# Fitting a minibinder to a DnaJ C-terminal domain

How does a helical binder grip a surface made of short strands and loops? This site, on the chaperone DnaJ C-terminal domain-containing protein from a Chloroflexota bacterium, offered nonpolar side chains to cover and backbone groups to hydrogen-bond, with positively charged residues close by. All structures and effects described here were predicted, and none rests on a binding measurement.

Target sequence: MLPHPRFAAKGRDLYTPLALVDDQAALGDEVTIQSLTGGQLQLRIPPASQAGKVFRLKGKGLPPLKDGLPGDLYATLEIRIPEPISPALHDLYEGIRKARTS

Starting binder sequence: SNPFYQAYLASLSKSERRRLIRELKRYLRRLFRRFRRLQRKLKAAKRSGNPSAAAKYEEKLEEVFIIIRFTISQIGAAQAQ

Predicted starting complex, target first:
């Protein structure tokens, strides 16, 4: 039995949080998330993605079982700050602060 | 409990929640029918000595079982509201 992230269903659609670190959301990235049944799904994160943004993975919800279409998977962006903050990372964040206030 | 699902359930009227439970139970019955059909296919693959087919049906059974457990959990949460 494979582990699965937290999911909620609304009809055949599935909802799950997507936790990214702040640089992933700011710069963009390509990430992998697990489906309900343990498969791996690829998702491209555009630059400047904001917390609360919803990513739709079409057809990755619950199967129809009789007729109709599968539901979709909706991943809602949650942004985290890296922990711990190394001295090198601290200096980079200082650079970001200076760039914003210049 | 799943906070996203709890928020969704809290947004529903009593009649909407009852409808959701009926729909989930209907879906669960279809899942059990699919599960039993896959069990029969697995038995047939084993009798014919087809290990590739047997492995395929075992994987499909595991996937359907995960969905069954998930659906039961969703029903239980909706009934507790």
């Amino acid at each position: 039995m494979l582990p699965h992230p937290r999911f909620a269903a609304k009809g055949r659609d599935l909802y799950t949080p997507l936790a990214l670190v702040d640089d992933q959301a700011a710069l963009g990235d390509e990430v992998t998330i697990q489906s309900l049944t343990g498969g791996q799904l690829q998702l491209r994160i555009p630059p400047a993605s904001q917390a609360g943004k919803v990513f739709r993975l079409k057809g990755k919800g619950l199967p129809p079982l009789k007729d109709g279409l599968p539901g979709d998977l909706y991943a809602t962006l949650e942004i985290r700050i890296p922990e711990p903050i190394s001295p090198a990372l601290h200096d980079l964040y200082e650079g970001i602060r200076k760039a914003r206030t210049s | 409990s799943n906070p996203f699902y709890q928020a969704y359930l809290a947004s529903l009227s009593k009649s909407e929640r009852r409808r959701l439970i009926r729909e989930l139970k209907r879906y669960l019955r279809r899942l059990f029918r699919r599960f039993r059909r896959l069990q029969r296919k697995l038995k047939a693959a084993k009798r014919s000595g087809n290990p590739s087919a047997a492995a395929k049906y075992e994987e499909k059974l595991e996937e359907v079982f995960i969905i069954i457990r998930f659906t039961i959990s969703q029903i239980g949460a909706a009934q507790a509201q």

The binder had three helices. Its N-terminal end and helix 1 lay along target F7, A8, K10 and P17. Helix 2 faced the target loop carrying L62, P63 and L65, while helix 3 met target L36 and T37 and placed F70 among several nonpolar residues. Each mutant was made from, and compared with, the best design so far, called the incumbent. Substitutions always refer to the binder.

## R34N/E63N

The predicted effect of R34N/E63N was strongly negative. Binder R34, on helix 2, had rested against target L65, and E63, on helix 3, against target T37. The mutant could not be placed reliably on the target. Asparagine is shorter than either original residue and may have failed to reach these partners.

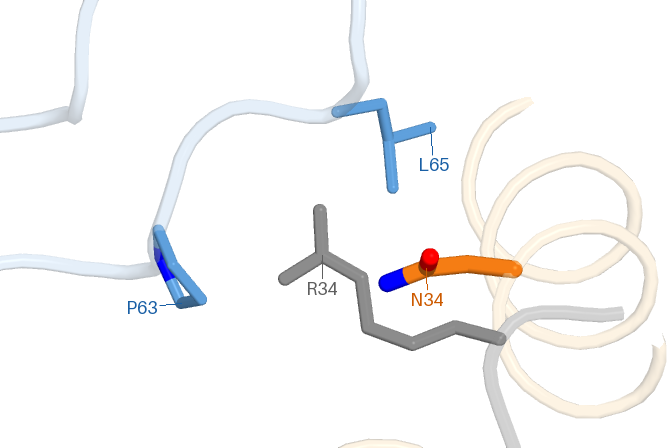
R34N near target P63 and L65, with the old side chain gray, the new one orange and the target's residues blue. These views use one predicted model apiece and draw its polar contacts as dashes; the description keeps to bonds found in a majority of the models.

## Y27F/R34M

Y27F/R34M also had a large negative predicted effect. Binder Y27, on helix 2, had covered target L62 and L65 and hydrogen-bonded to the backbone of P63. Phenylalanine lacks the hydroxyl for such a bond, and methionine lacks the charged tip of R34. With no trustworthy pose for the mutant, either loss remained a possible cause.

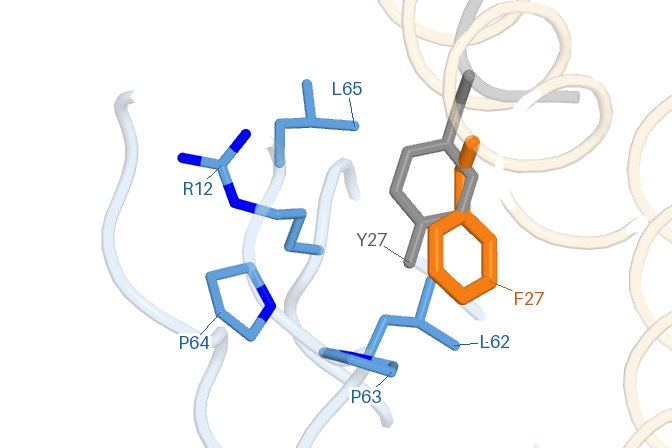
Y27F beside target R12, L62, P63 and L65.

## F65L/I66V

For F65L/I66V, the predicted effect was essentially neutral, and the starting design remained the incumbent. On helix 3, binder F65 had only grazed target M1, and leucine made no lasting contact. V66 met target L36 and T37 just as isoleucine had, suggesting that a slightly smaller branched side chain sufficed there.

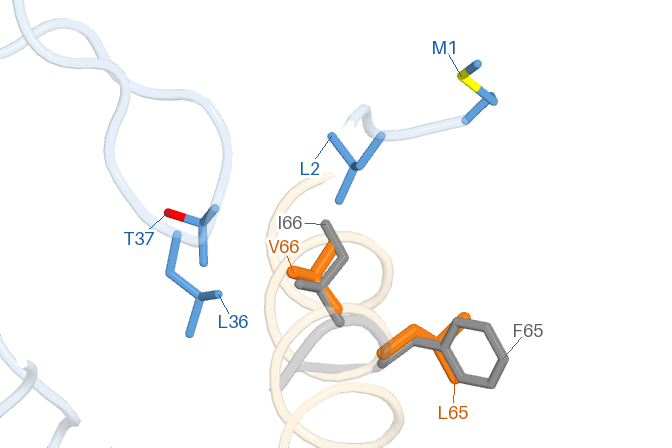
I66V and F65L with target M1, L2, L36 and T37.

## F4V/R37W

F4V/R37W had a positive predicted effect and became the incumbent. In helix 1, binder F4 had leaned on target P17, whereas valine lay against target A8. Binder N2 also reached A8, although Q74 lost its hydrogen bond to the backbone of target A9. Position 37, on helix 2, had no persistent target contact as arginine or tryptophan. The smaller valine may have seated helix 1 better, but an indirect contribution from W37 could not be excluded.

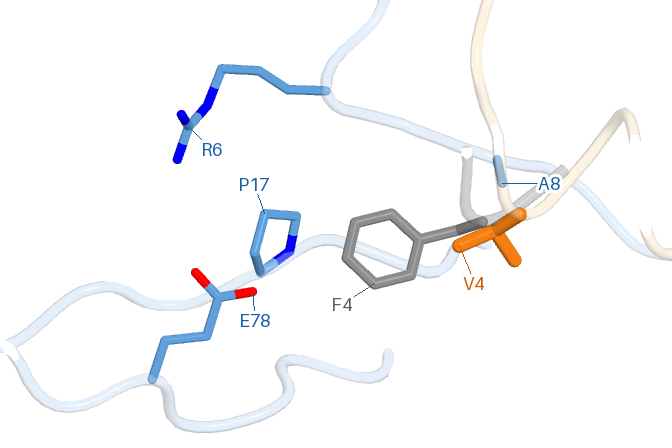
F4V near target R6, A8, P17 and E78.

## Y8I/R34Y

With Y8I/R34Y, the predicted effect was sharply negative. Binder Y8, on helix 1, had lain against target K10, and isoleucine found no steady partner in this mutant. In the incumbent, R34 both touched target L65 and hydrogen-bonded to its backbone; tyrosine kept only the packing. Each substitution thus removed an interaction.

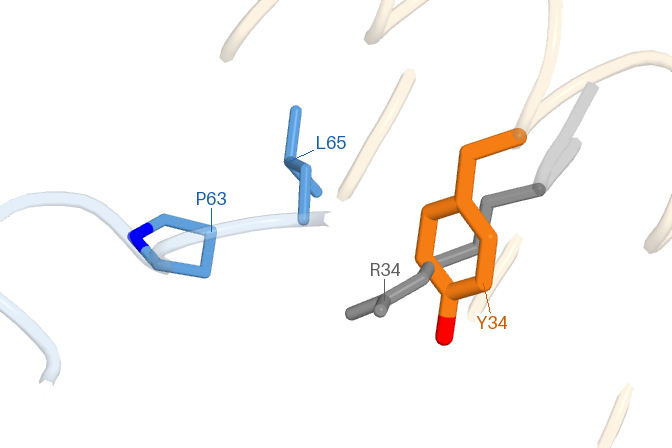
R34Y beside target P63 and L65.

## L20N/R34Y

The predicted effect of L20N/R34Y was negative. Neither leucine nor asparagine at binder position 20, on helix 2, engaged the target consistently. Y34 again touched target L65 without the backbone hydrogen bond. Binder R30 moved away from target K66, and Q74 regained its bond to target A9, but these shifts evidently did not compensate.

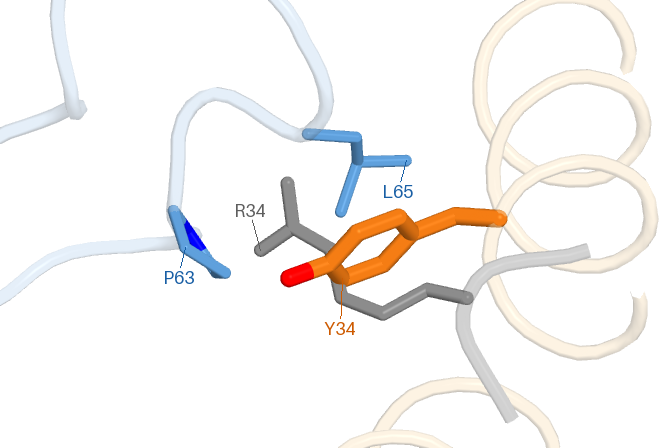
R34Y with target P63 and L65.

## R34Y/T71V

R34Y/T71V likewise gave a negative predicted effect. Binder position 71, on helix 3, made no stable target contact before or after, and Y34 once more lacked the bond to target L65. Binder N2 and V4 left target A8, while new contacts included binder P3 with target R6 and Y27 with target R12. The recurring loss at position 34 suggested that a ring was a poor replacement for arginine's flexible hydrogen-bond donor, although R34Y was never tested alone.

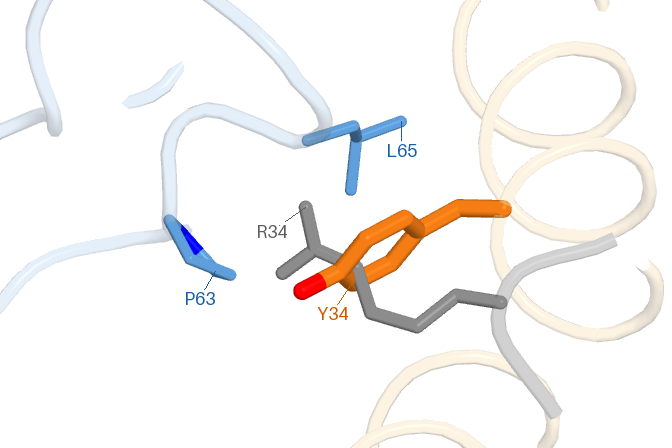
R34Y next to target P63 and L65.

## R34Y/I67T

Combining R34Y with I67T had a strongly negative predicted effect. Binder I67, on helix 3, had bridged target T37 and P63, and the mutant had no dependable pose. Since the other R34Y mutants had kept one, a smaller, more polar residue at position 67 probably added to the damage.

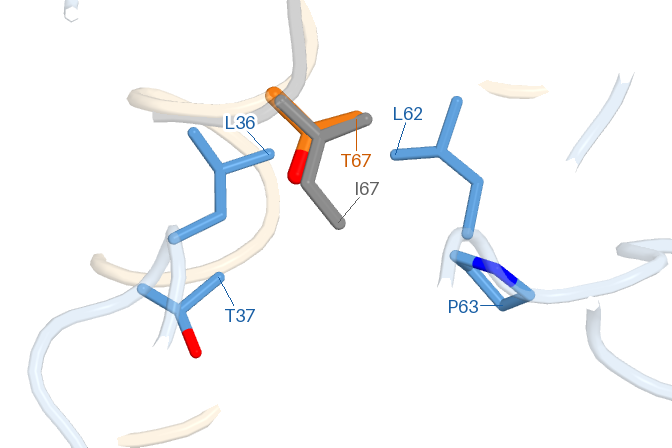
I67T, laid onto the earlier design's pose, near target L36, T37, L62 and P63.

## L31E/S73T

For L31E/S73T, the predicted effect was large and negative. Binder L31, on helix 2, had touched target L65, while S73, on helix 3, had no regular partner. No convincing complex emerged. The cost of putting a carboxylate against a leucine seemed a likelier explanation than the conservative change to threonine.

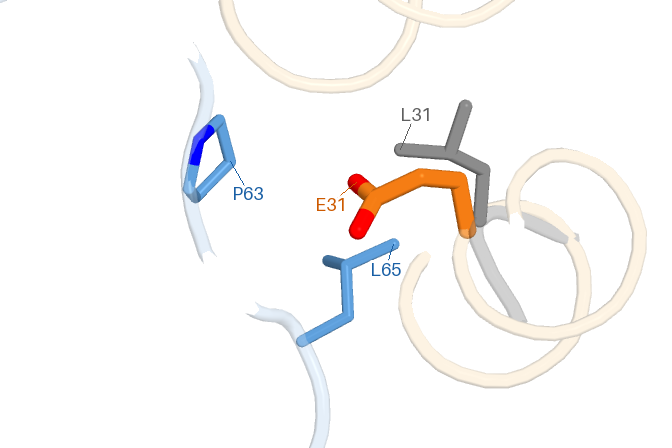
L31E, laid onto the earlier design's pose, beside target P63 and L65.

## Y27V/R30E

Y27V/R30E produced a negative predicted effect. Binder V27 still touched target L65 but lost tyrosine's contact with L62 and its hydrogen bond to P63. On the same helix, R30 had lain against target L65 and the like-charged K66; glutamate kept only L65. Binder L31 also lost L65, and V4 shifted from target A8 to P17. Any relief of charge repulsion was apparently outweighed by poorer coverage of the loop.

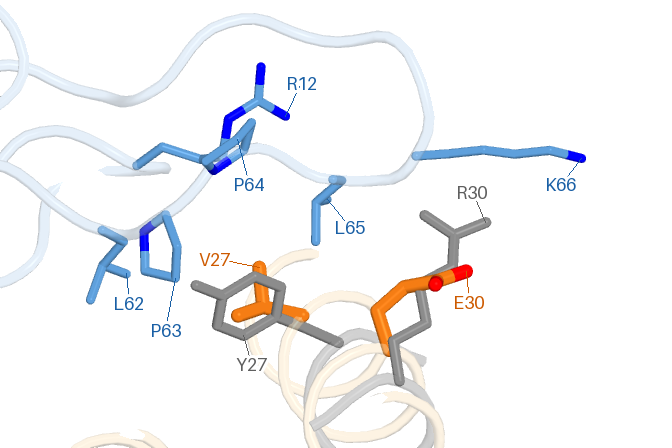
Y27V and R30E with target R12, L62, P63, L65 and K66.

## Y5T/Y8I

The predicted effect of Y5T/Y8I was positive, making it the new incumbent. In helix 1, binder Y5 had rested on target A8, whereas threonine hydrogen-bonded to the backbone of target F7. Position 8 traded target K10 for Y15. Binder N2 moved from target A8 to R6, V4 gained target P17, and Q74 gained target A8.

Removing the two rings may have let the helix settle against the strands. Y8I had made no steady contact alongside R34Y, so its value seemed to depend on the surrounding residues.

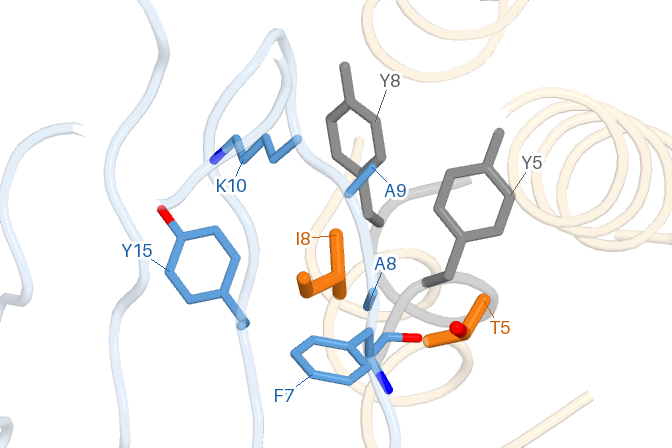
Y8I and Y5T with target F7, A8, A9, K10 and Y15.

## I8F/Y27R

I8F/Y27R had a markedly negative predicted effect. Binder F8 returned to target K10 and gave up Y15. R27 preserved tyrosine's contacts with target L62 and L65, and even the bond to P63, while binder F70 lost target L62 and Q74 lost target A8. These modest changes did not fully explain so large a decline, though a new positive charge near target R12 may have contributed.

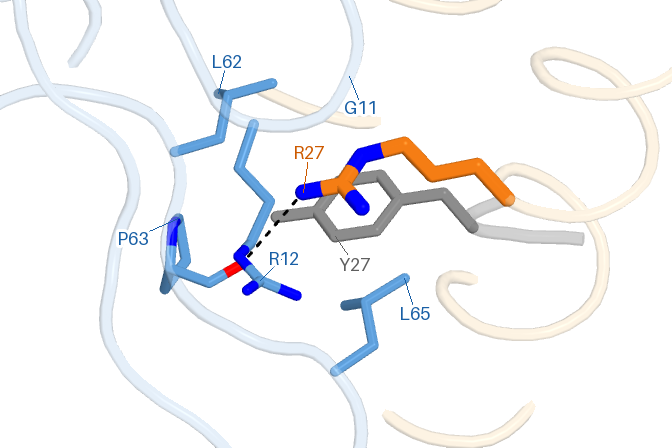
Y27R near target G11, R12, L62, P63 and L65.

## R34L/I67N

With R34L/I67N, the predicted effect was strongly negative, and the binder's position became uncertain. Binder R34 only brushed target L65 in this incumbent, but I67 still spanned target T37 and P63. As with threonine, a polar residue at position 67 plausibly spoiled that packing, although both mutants had also lost R34.

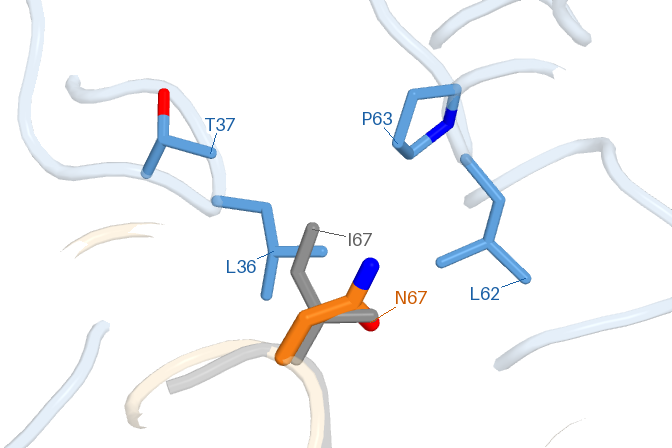
I67N beside target L36, T37, L62 and P63.

## R30M/L31F

The predicted effect was negative for R30M/L31F. Binder R30 now lay near the like-charged target R12, and methionine removed that pairing while keeping contact with target L65. F31 met target P63 instead of L65, and binder R26 came against L65. The bulky ring may have disturbed the fit to the loop; once again, a mutant lacking R30's charge brought no net gain.

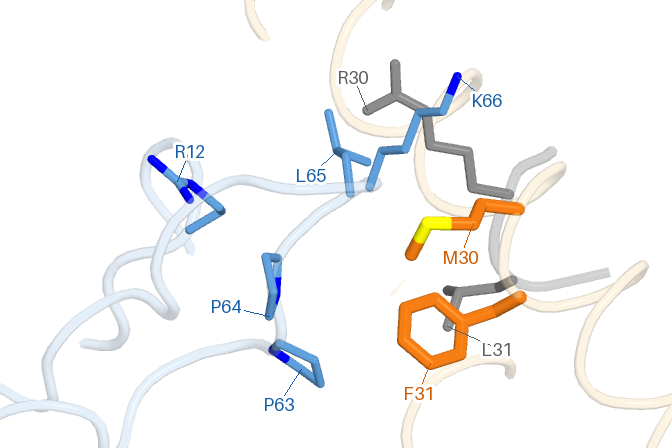
R30M and L31F with target R12, P63, L65 and K66.

## L31A/T71V

L31A/T71V had a positive predicted effect and took over as the incumbent. Binder A31 barely reached target L65, which leucine had packed against. V71 lightly touched target L62, where threonine had made no lasting contact, and binder L20 gained target K10. Less bulk at position 31 and a more hydrophobic position 71 may have let the helices settle, but the contacts did not show which mattered more.

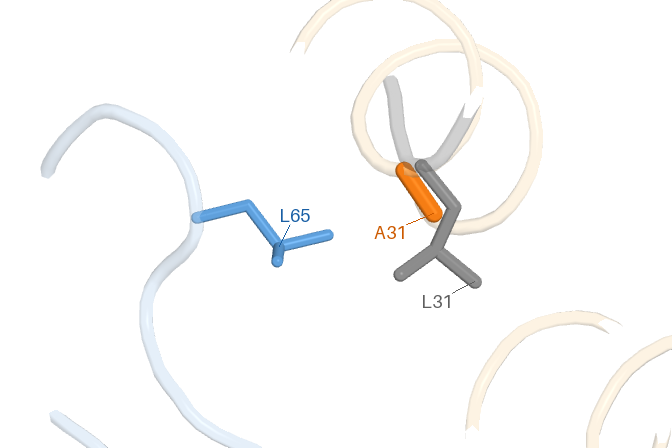
L31A beside target L65.

## L12R/F70Q

For L12R/F70Q, the predicted effect was severely negative. Binder F70 had nestled among target F7, A8, A9, L14, L36 and L62. Glutamine held none of them, and the binder adopted a different pose. Binder L12, in a loop, had only skimmed target K10, and arginine lost that touch. Replacing the well-surrounded ring with a polar amide was the more likely cause.

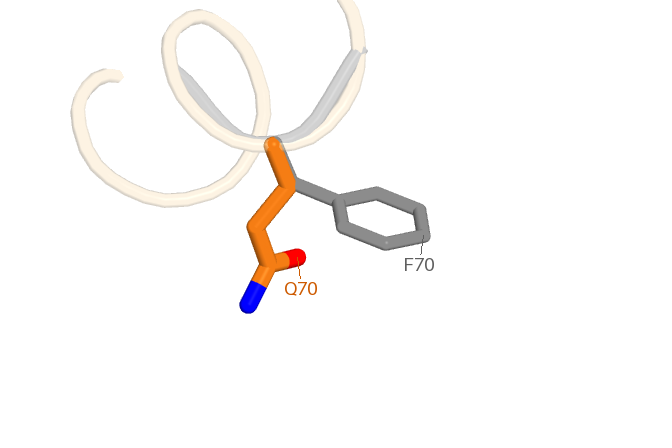
F70Q, with the old binder laid onto the new pose and no target residue close enough to be drawn.

## L20R/F70I

The predicted effect of L20R/F70I was also strongly negative. Binder R20 kept leucine's contact with target K10 and added a hydrogen bond to the backbone of A9, but I70 retained only target L36. Binder T5 lost its bond to target F7 while Q74 gained one there, and I67 left target T37. Hydrophobicity alone seemed insufficient at position 70, which probably needed the reach and breadth of a ring.

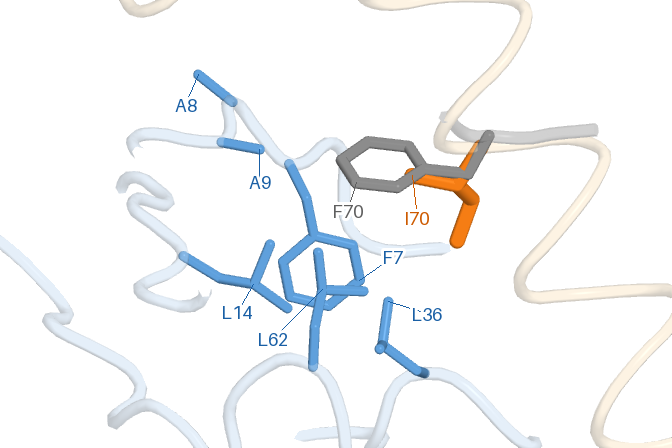
F70I among target F7, A8, A9, L14, L36 and L62.

## What the target asks of a binder

The best design carried F4V/Y5T/Y8I/L31A/R37W/T71V. Its modelled interface was confident, and its predicted improvement over the start was large.

Final binder sequence: SNPVTQAILASLSKSERRRLIRELKRYLRRAFRRFRWLQRKLKAAKRSGNPSAAAKYEEKLEEVFIIIRFVISQIGAAQAQ

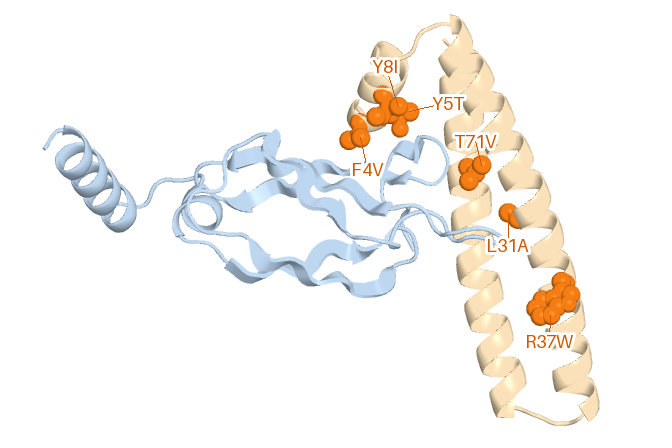
The final complex, with the target pale blue, the binder pale orange and side chains that differ from the start shown as orange spheres.

Because substitutions came in pairs, preferences at single positions remained inferences. The predictions favored a core of binder F70 in the nonpolar patch around target F7, L14, L36 and L62, flanked by branched hydrophobic residues at 66 and 67 against target L36, T37 and P63. Along the target's strands, they favored compact binder residues: V4 and I8 for packing, and T5, with N2 and Q74, for backbone hydrogen bonds.

At the target loop from L62 to L65, they favored binder Y27, which combined packing with a hydrogen bond, along with R34 and a small residue at 31 paired with V71. They argued against shrinking F70, making position 67 polar, putting charge or extra bulk at 31, and replacing Y27 or R34.